User: The target is the heme-degrading monooxygenase HmoA from Thermosporothrix.

Target sequence: MFIMQASFEVARQFEDRMQAKYRKDREAIKEAEGNIAYECWRREHDTTVEYVFVSKWEQEADFKKWISRDAHKQEHREQIQRRRAGEDDGFSVKKVLHSFELFV

Starting nanobody, numbered sequentially: QVQLVESGGGLVQAGGSLRLSCAASGNDIIVYIMGWYRQTPGSQRELVATILLMRGGSAGNTNYVDSVKGRFTISGDNAKNTVYLQMSSLKPEDTAVYYCNLDDYYGGDFKPEDYWGQGTQVTVSS

The predicted pose of the binder on its target:
Amino acid sequence: MFIMQASFEVARQFEDRMQAKYRKDREAIKEAEGNIAYECWRREHDTTVEYVFVSKWEQEADFKKWISRDAHKQEHREQIQRRRAGEDDGFSVKKVLHSFELFV
Amino acid sequence: QVQLVESGGGLVQAGGSLRLSCAASGNDIIVYIMGWYRQTPGSQRELVATILLMRGGSAGNTNYVDSVKGRFTISGDNAKNTVYLQMSSLKPEDTAVYYCNLDDYYGGDFKPEDYWGQGTQVTVSS
Repeated sequence: MFIMQASFEVARQFEDRMQAKYRKDREAIKEAEGNIAYECWRREHDTTVEYVFVSKWEQEADFKKWISRDAHKQEHREQIQRRRAGEDDGFSVKKVLHSFELFV
Repeated sequence: QVQLVESGGGLVQAGGSLRLSCAASGNDIIVYIMGWYRQTPGSQRELVATILLMRGGSAGNTNYVDSVKGRFTISGDNAKNTVYLQMSSLKPEDTAVYYCNLDDYYGGDFKPEDYWGQGTQVTVSS
């Protein structure tokens, strides 16, 4: 079992972006081969909110297939192009990623 | 802090071959895409080929622009954070500056970050 834990901490004014990502991905992941579980954890800090997306997979390869899907690649490229064109709106995120194996 | 070092560019006759290399140093990113883009004067950088990489894992999916499929092959060495572009059956229209890119991919939906090399010139004479 492969586990990805992805933490994103954002200013409170950008919280809706985290929630929108969760709602979109929880529907799309239902059709992802090898997905065992998908959940999102939330906590508040003084001036920020943290969202932790946890996905569990039968194999690492299933996770790689999930993040390599064409729609995700295209969305990612478009966001890079907007950032390079100076079209961001002050959005900032603290990102921490960890991968795990299930210890039995 | 990520630095990319490119090598392998040069002058070659049409129909010839070159192998580009890109080594990443200072890379602590767990899930990333490395790849090659090319640019001619007056144009935007165009995707050539990419490969998904995970630190401590195996190399993942590759992607190619249609114009290079069957002629170019991207490969990666995860242990060395290095990718290679084997270019074969080169054509004059492949003449460009080739840039290596390392892209902090997972979680980039919100604020993607990427890194670029200085570029290497590939010139294909007719």

Model: All structures and binding changes here come from computational predictions, not measurements.

User: The first candidate is Y105L, in the nanobody's CDR3. The starting design has no reliable pose, so Tyr105 has no assignable contacts. Does it retain, exceed or fall short of the starting binding?

Model: It is predicted to exceed it and becomes the parent sequence. Leu105 packs against target Ile67, Ser68, His72 and His76, with a backbone hydrogen bond to His76. Compact leucine probably fits this helical surface better than tyrosine.

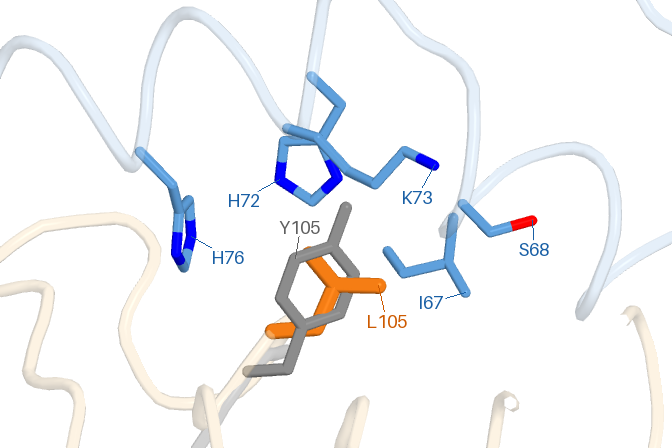
Y105L beside target Ile67, His72 and His76, with the old side chain gray, the new one orange and target residues blue. In every panel, a dashed line is a polar contact in that particular model; the text follows the consensus of the predictions, so the two can differ.

User: CDR3's Pro112 rests on target His76, Gln79 and Ile80, its backbone hydrogen-bonded to Arg83. Does P112T make the binder less sticky?

Model: Yes, less sticky in the model, so Pro112 stays. No dependable pose emerges; proline's ring may both brace the loop and cover Ile80.

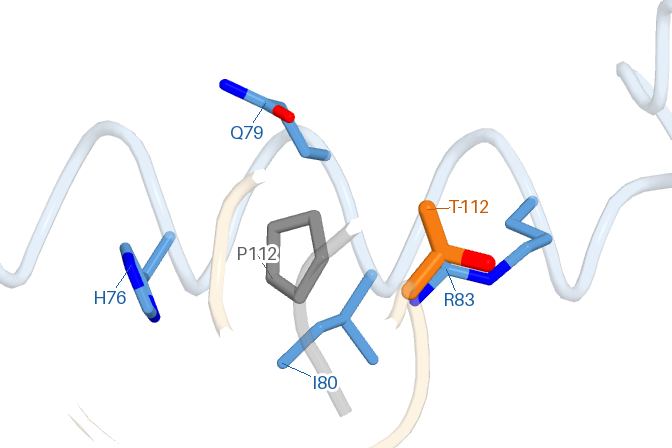
P112T overlaid on the parent's pose, near target His76, Gln79, Ile80 and Arg83.

User: Does I33L + G57K + L105Y + P112E gain or lose affinity? CDR1's Ile33 contacts target Lys73, CDR2's Gly57 grazes Glu60, and Leu105 and Pro112 sit as described.

Model: It loses much predicted affinity and is dropped. Its placement is uncertain. Restoring Tyr105 and removing Pro112 are plausible causes, but the four effects cannot be separated.

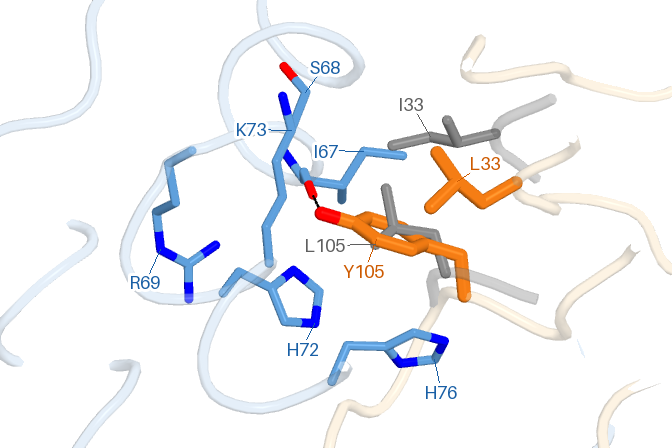
L105Y and I33L near target Ile67, His72, Lys73 and His76.

User: CDR3's Glu113 only brushes target Ile80 and Arg83. How does E113M affect recognition?

Model: Predicted recognition suffers, so Glu113 stays. The pose becomes unreliable. Such light contacts explain little, though a negative charge may suit this basic neighbourhood.

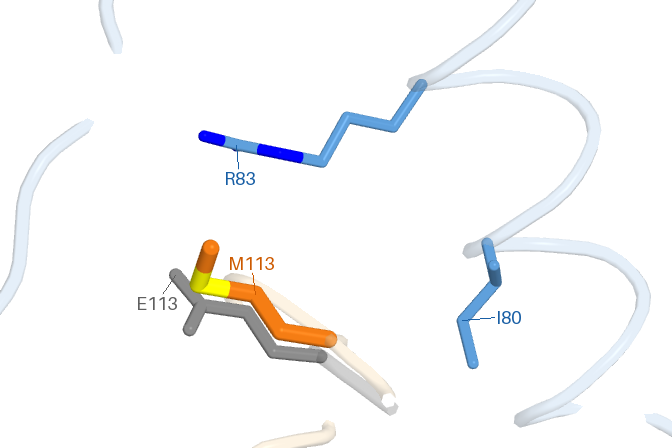
E113M near target Ile80 and Arg83.

User: CDR3's Gly108 lightly touches target His76 and Lys95. Is G108D going to bind worse?

Model: Yes, it is predicted to bind worse and is discarded. It finds no clear pose, perhaps because the loop needs glycine's small size or flexibility.

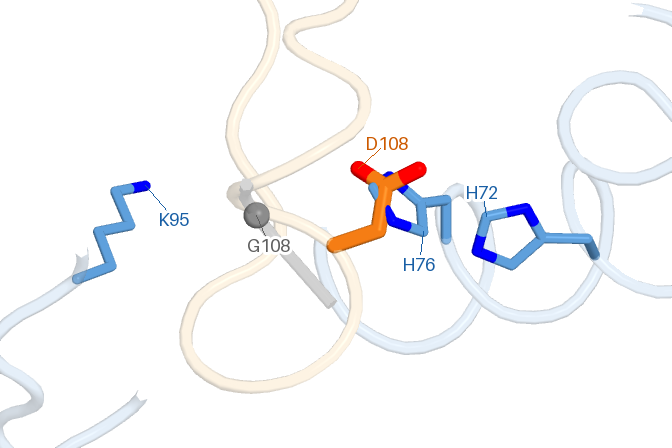
G108D overlaid on the parent's pose, near target His72, His76 and Lys95.

User: CDR3's Tyr106 packs against target Met4, Ala6, Phe63, Ile67 and Leu97. Does Y106G retain, exceed or fall short of the parent sequence's binding?

Model: It falls short in the prediction, so Tyr106 stays. No trustworthy pose remains. Removing the ring probably leaves this hydrophobic pocket between strands and helix empty.

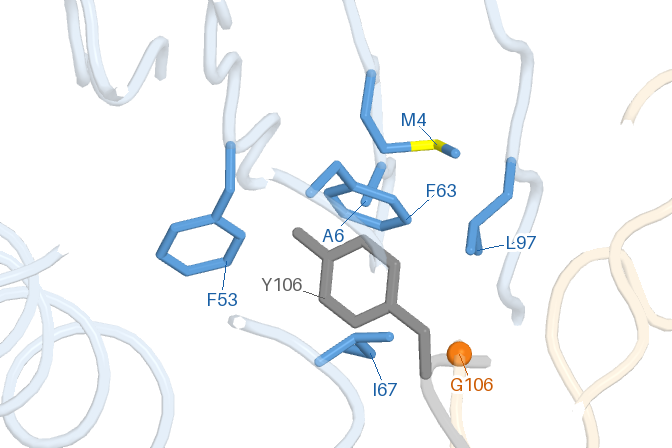
Y106G among target Met4, Ala6, Phe63, Ile67 and Leu97.

User: With P112G replacing the proline that lies on target His76, Gln79 and Ile80, is the binder less sticky?

Model: Yes, it is expected to be less sticky, and proline is kept. The pose is again uncertain, supporting a role for the ring's rigidity and packing.

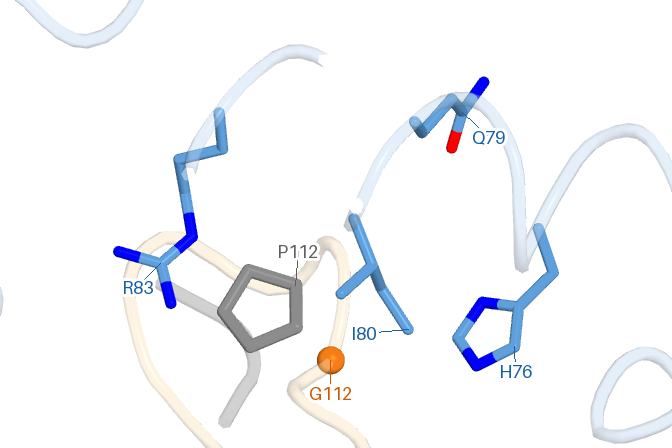
P112G near target His76, Gln79, Ile80 and Arg83.

User: CDR3's Lys111 lies against target Arg83 and Phe91 and hydrogen-bonds to Phe91's backbone. Does K111N gain or lose affinity?

Model: It gains predicted affinity and becomes the parent sequence. Asn111 hydrogen-bonds to Arg83, and the loop's hydrogen bonds to target His76 rearrange. Removing a positive charge beside arginine likely relieves repulsion.

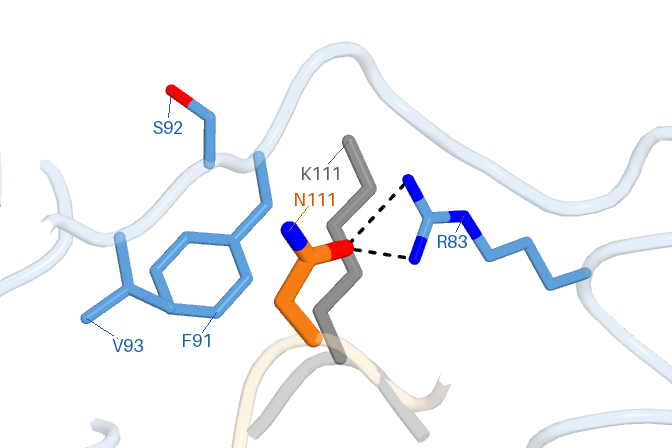
K111N near target Arg83, Phe91 and Val93.

User: CDR1's Val31 packs against target Phe63 and Ile67. What does V31L do to recognition?

Model: Recognition suffers in the model, so Val31 stays. Leucine keeps both contacts, but binder Met54 loses Phe63, suggesting that the larger side chain crowds its neighbour.

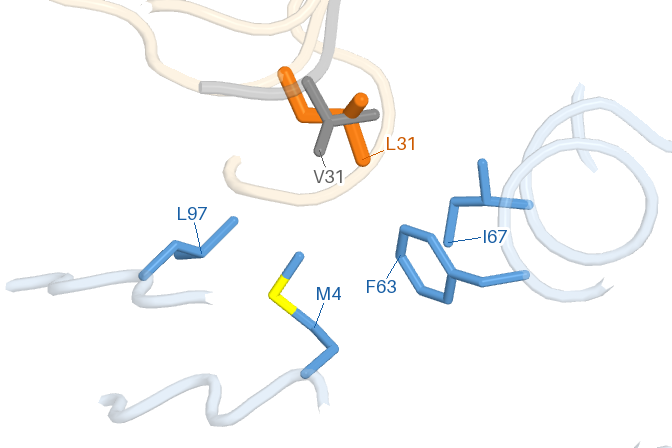
V31L beside target Phe63 and Ile67.

User: Is M54L + D103E going to bind worse? CDR2's Met54 contacts target Phe2, Glu60, Phe63 and Lys64, while CDR3's Asp103 hydrogen-bonds to His76.

Model: No, it is predicted to bind far better and becomes the parent sequence. Leu54 keeps Phe2 and Glu60, and binder Ser58 gains hydrogen bonds to Glu60. Glu103 keeps its hydrogen bond, packs against His76 and Ile80, and forms a salt bridge with target Arg77. Glutamate's longer reach may help, but neither mutation is tested alone.

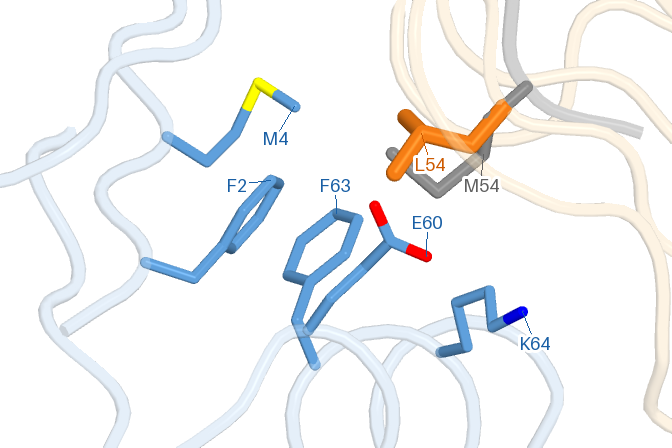
M54L near target Phe2, Glu60, Phe63 and Lys64.

User: Binder Ile33 now just skims target Lys73. Does I33E retain, exceed or fall short of the parent sequence's binding?

Model: It falls far short in the prediction and is set aside. Glu33 forms a salt bridge with Lys73, but binder Leu105 loses Ile67 and His72, Glu103 loses Ile80, and Asp109 approaches the like-charged target Glu75. In this parent, the new pairing seems to come at the cost of CDR3's fit.

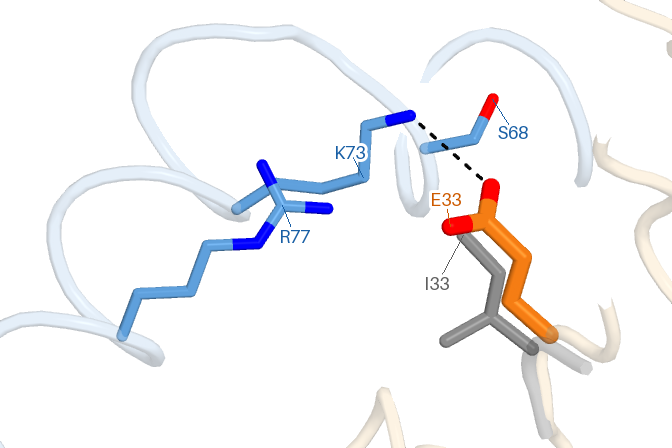
I33E near target Ser68, Lys73 and Arg77.

User: CDR1's Ile30 rests on target Leu97. Does I30E make the binder less sticky?

Model: Yes, much less sticky as modelled, so the parent sequence stands. Glu30 still touches Leu97, while binder Ser58, Leu105 and Gly107 lose hydrogen bonds and other contacts appear. The cause may be this wider shift, since the local contact explains little.

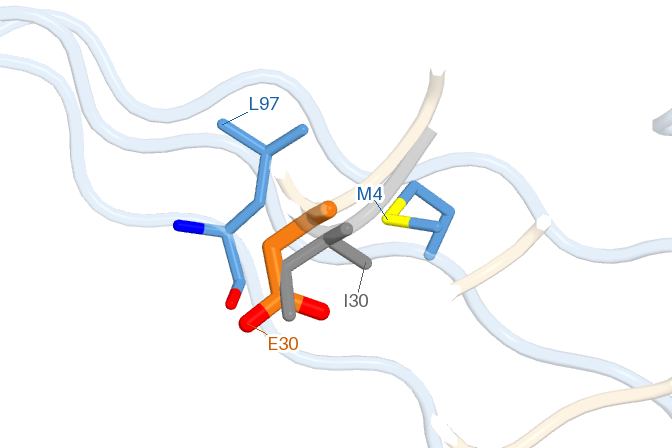
I30E near target Met4 and Leu97.

User: CDR2's Gly56 has no consistent target contact. Does G56R gain or lose affinity?

Model: It loses predicted affinity and is not kept. Arg56 finds no stable partner either, and binder Ser58 loses a backbone hydrogen bond to target Lys64, so the effect is probably indirect.

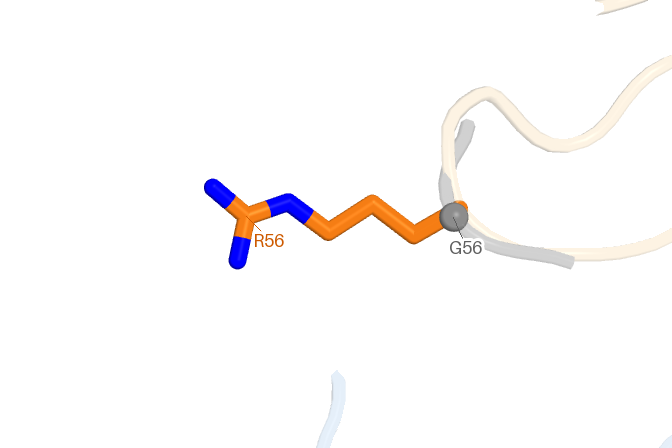
G56R, with no target residue close enough to draw.

User: How does D28S + I30L + L54F + L105R affect recognition? CDR1's Asp28 has no lasting contact, Ile30 touches target Leu97, Leu54 meets Phe2 and Glu60, and Leu105 lies along Ile67, Ser68, His72 and His76.

Model: Predicted recognition suffers greatly, and the candidate is dropped. No convincing pose survives. Arginine in leucine's snug site near target Lys73 is a suspect, though no mutation is isolated.

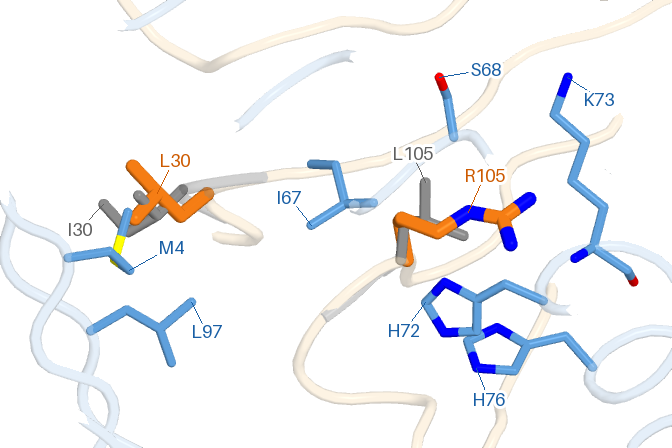
L105R and I30L near target Ile67, His72, Lys73, His76 and Leu97.

User: Is I30E + I33E + G56R + N111E going to bind worse? Ile30 touches target Leu97, Ile33 skims Lys73, Gly56 has no steady partner, and Asn111 hydrogen-bonds to Arg83.

Model: No, it is predicted to bind better and becomes the parent sequence. Glu111 forms a salt bridge with Arg83, packs against target Val93 and hydrogen-bonds to its backbone. Glu33 pairs with Lys73, Glu30 keeps Leu97, and Arg56 grazes Glu60 and Ser99. Binder Glu113 also gains a salt bridge with target Lys95.

The first three mutations each hurt alone, which makes N111E a tempting explanation. It is never tested alone, however, and the mutations may depend on one another.

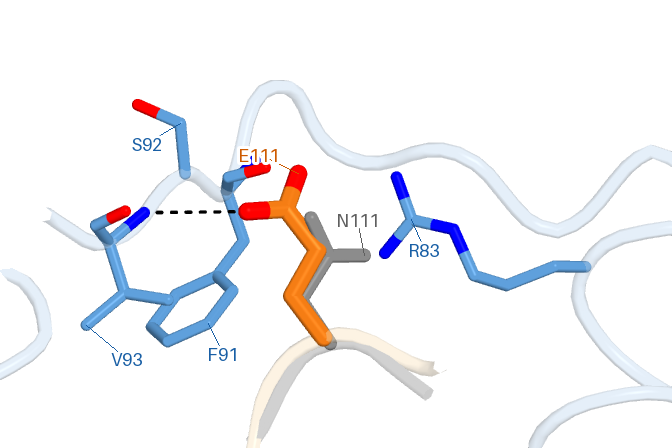
N111E near target Arg83, Phe91 and Val93.

User: Does G57Q + S58D + Y106W + D114Y retain, exceed or fall short of the parent sequence's binding? Gly57 brushes target Glu60, Ser58 hydrogen-bonds to Glu60 and Lys64, Tyr106 fills the hydrophobic pocket, and CDR3's Asp114 touches Ile80 and pairs with Arg84.

Model: It is predicted to fall far short and is discarded. Its pose is unresolved. Asp58 could repel Glu60, tryptophan could overfill the pocket, and Tyr114 cannot keep the salt bridge, but their shares are unknown.

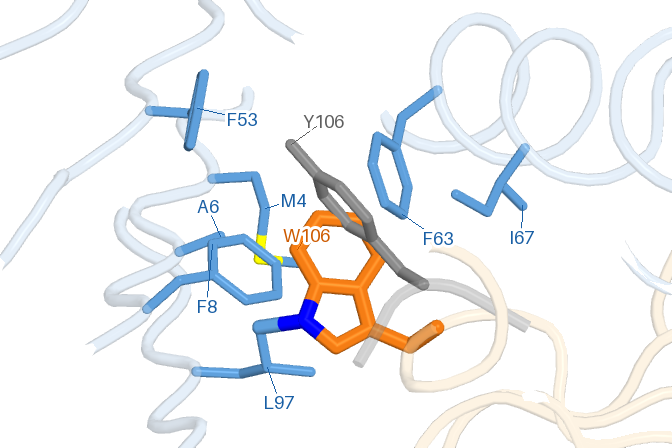
Y106W among target Met4, Ala6, Phe63, Ile67 and Leu97.

User: Which design is best overall?

Model: The one carrying I30E + I33E + M54L + G56R + D103E + Y105L + K111E relative to the start. It has a confident modelled interface and far better predicted binding.

Its sequence: QVQLVESGGGLVQAGGSLRLSCAASGNDIEVYEMGWYRQTPGSQRELVATILLLRRGSAGNTNYVDSVKGRFTISGDNAKNTVYLQMSSLKPEDTAVYYCNLEDLYGGDFEPEDYWGQGTQVTVSS

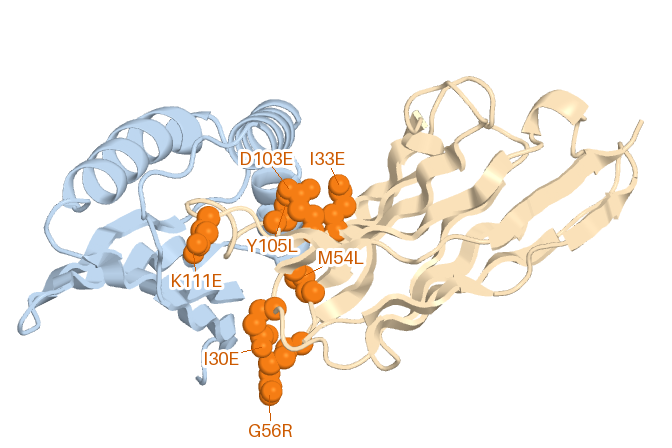
The final complex, with the target pale blue, the binder pale orange and changed side chains as orange spheres.

User: What does this target want from a binder?

Model: The predictions favor a hydrophobic core built mainly from CDR3: Leu105 against target Ile67, His72 and His76, Tyr106 in the pocket around Met4, Phe63 and Leu97, and Pro112 on Gln79 and Ile80. Binder Phe110, never varied, packs against target Phe8, Met18, Phe53 and Phe91. Modestly sized Val31 and Leu54 cover target Phe63.

Around that core, they favor acidic side chains facing basic ones: binder Glu111 with target Arg83, Asp104 and Glu113 with Lys95, and Asp114 with Arg84. Binder Glu103 hydrogen-bonds to target His76, and Ser58 to Glu60 and Lys64.

They disfavor tyrosine at binder position 105, lysine at 111, leucine at 31, and giving up Tyr106, Gly108, Pro112 or Glu113. Glu30, Glu33 and Arg56 are favored only together with Glu111, so avoid adding them singly or judging a mutation by one new salt bridge.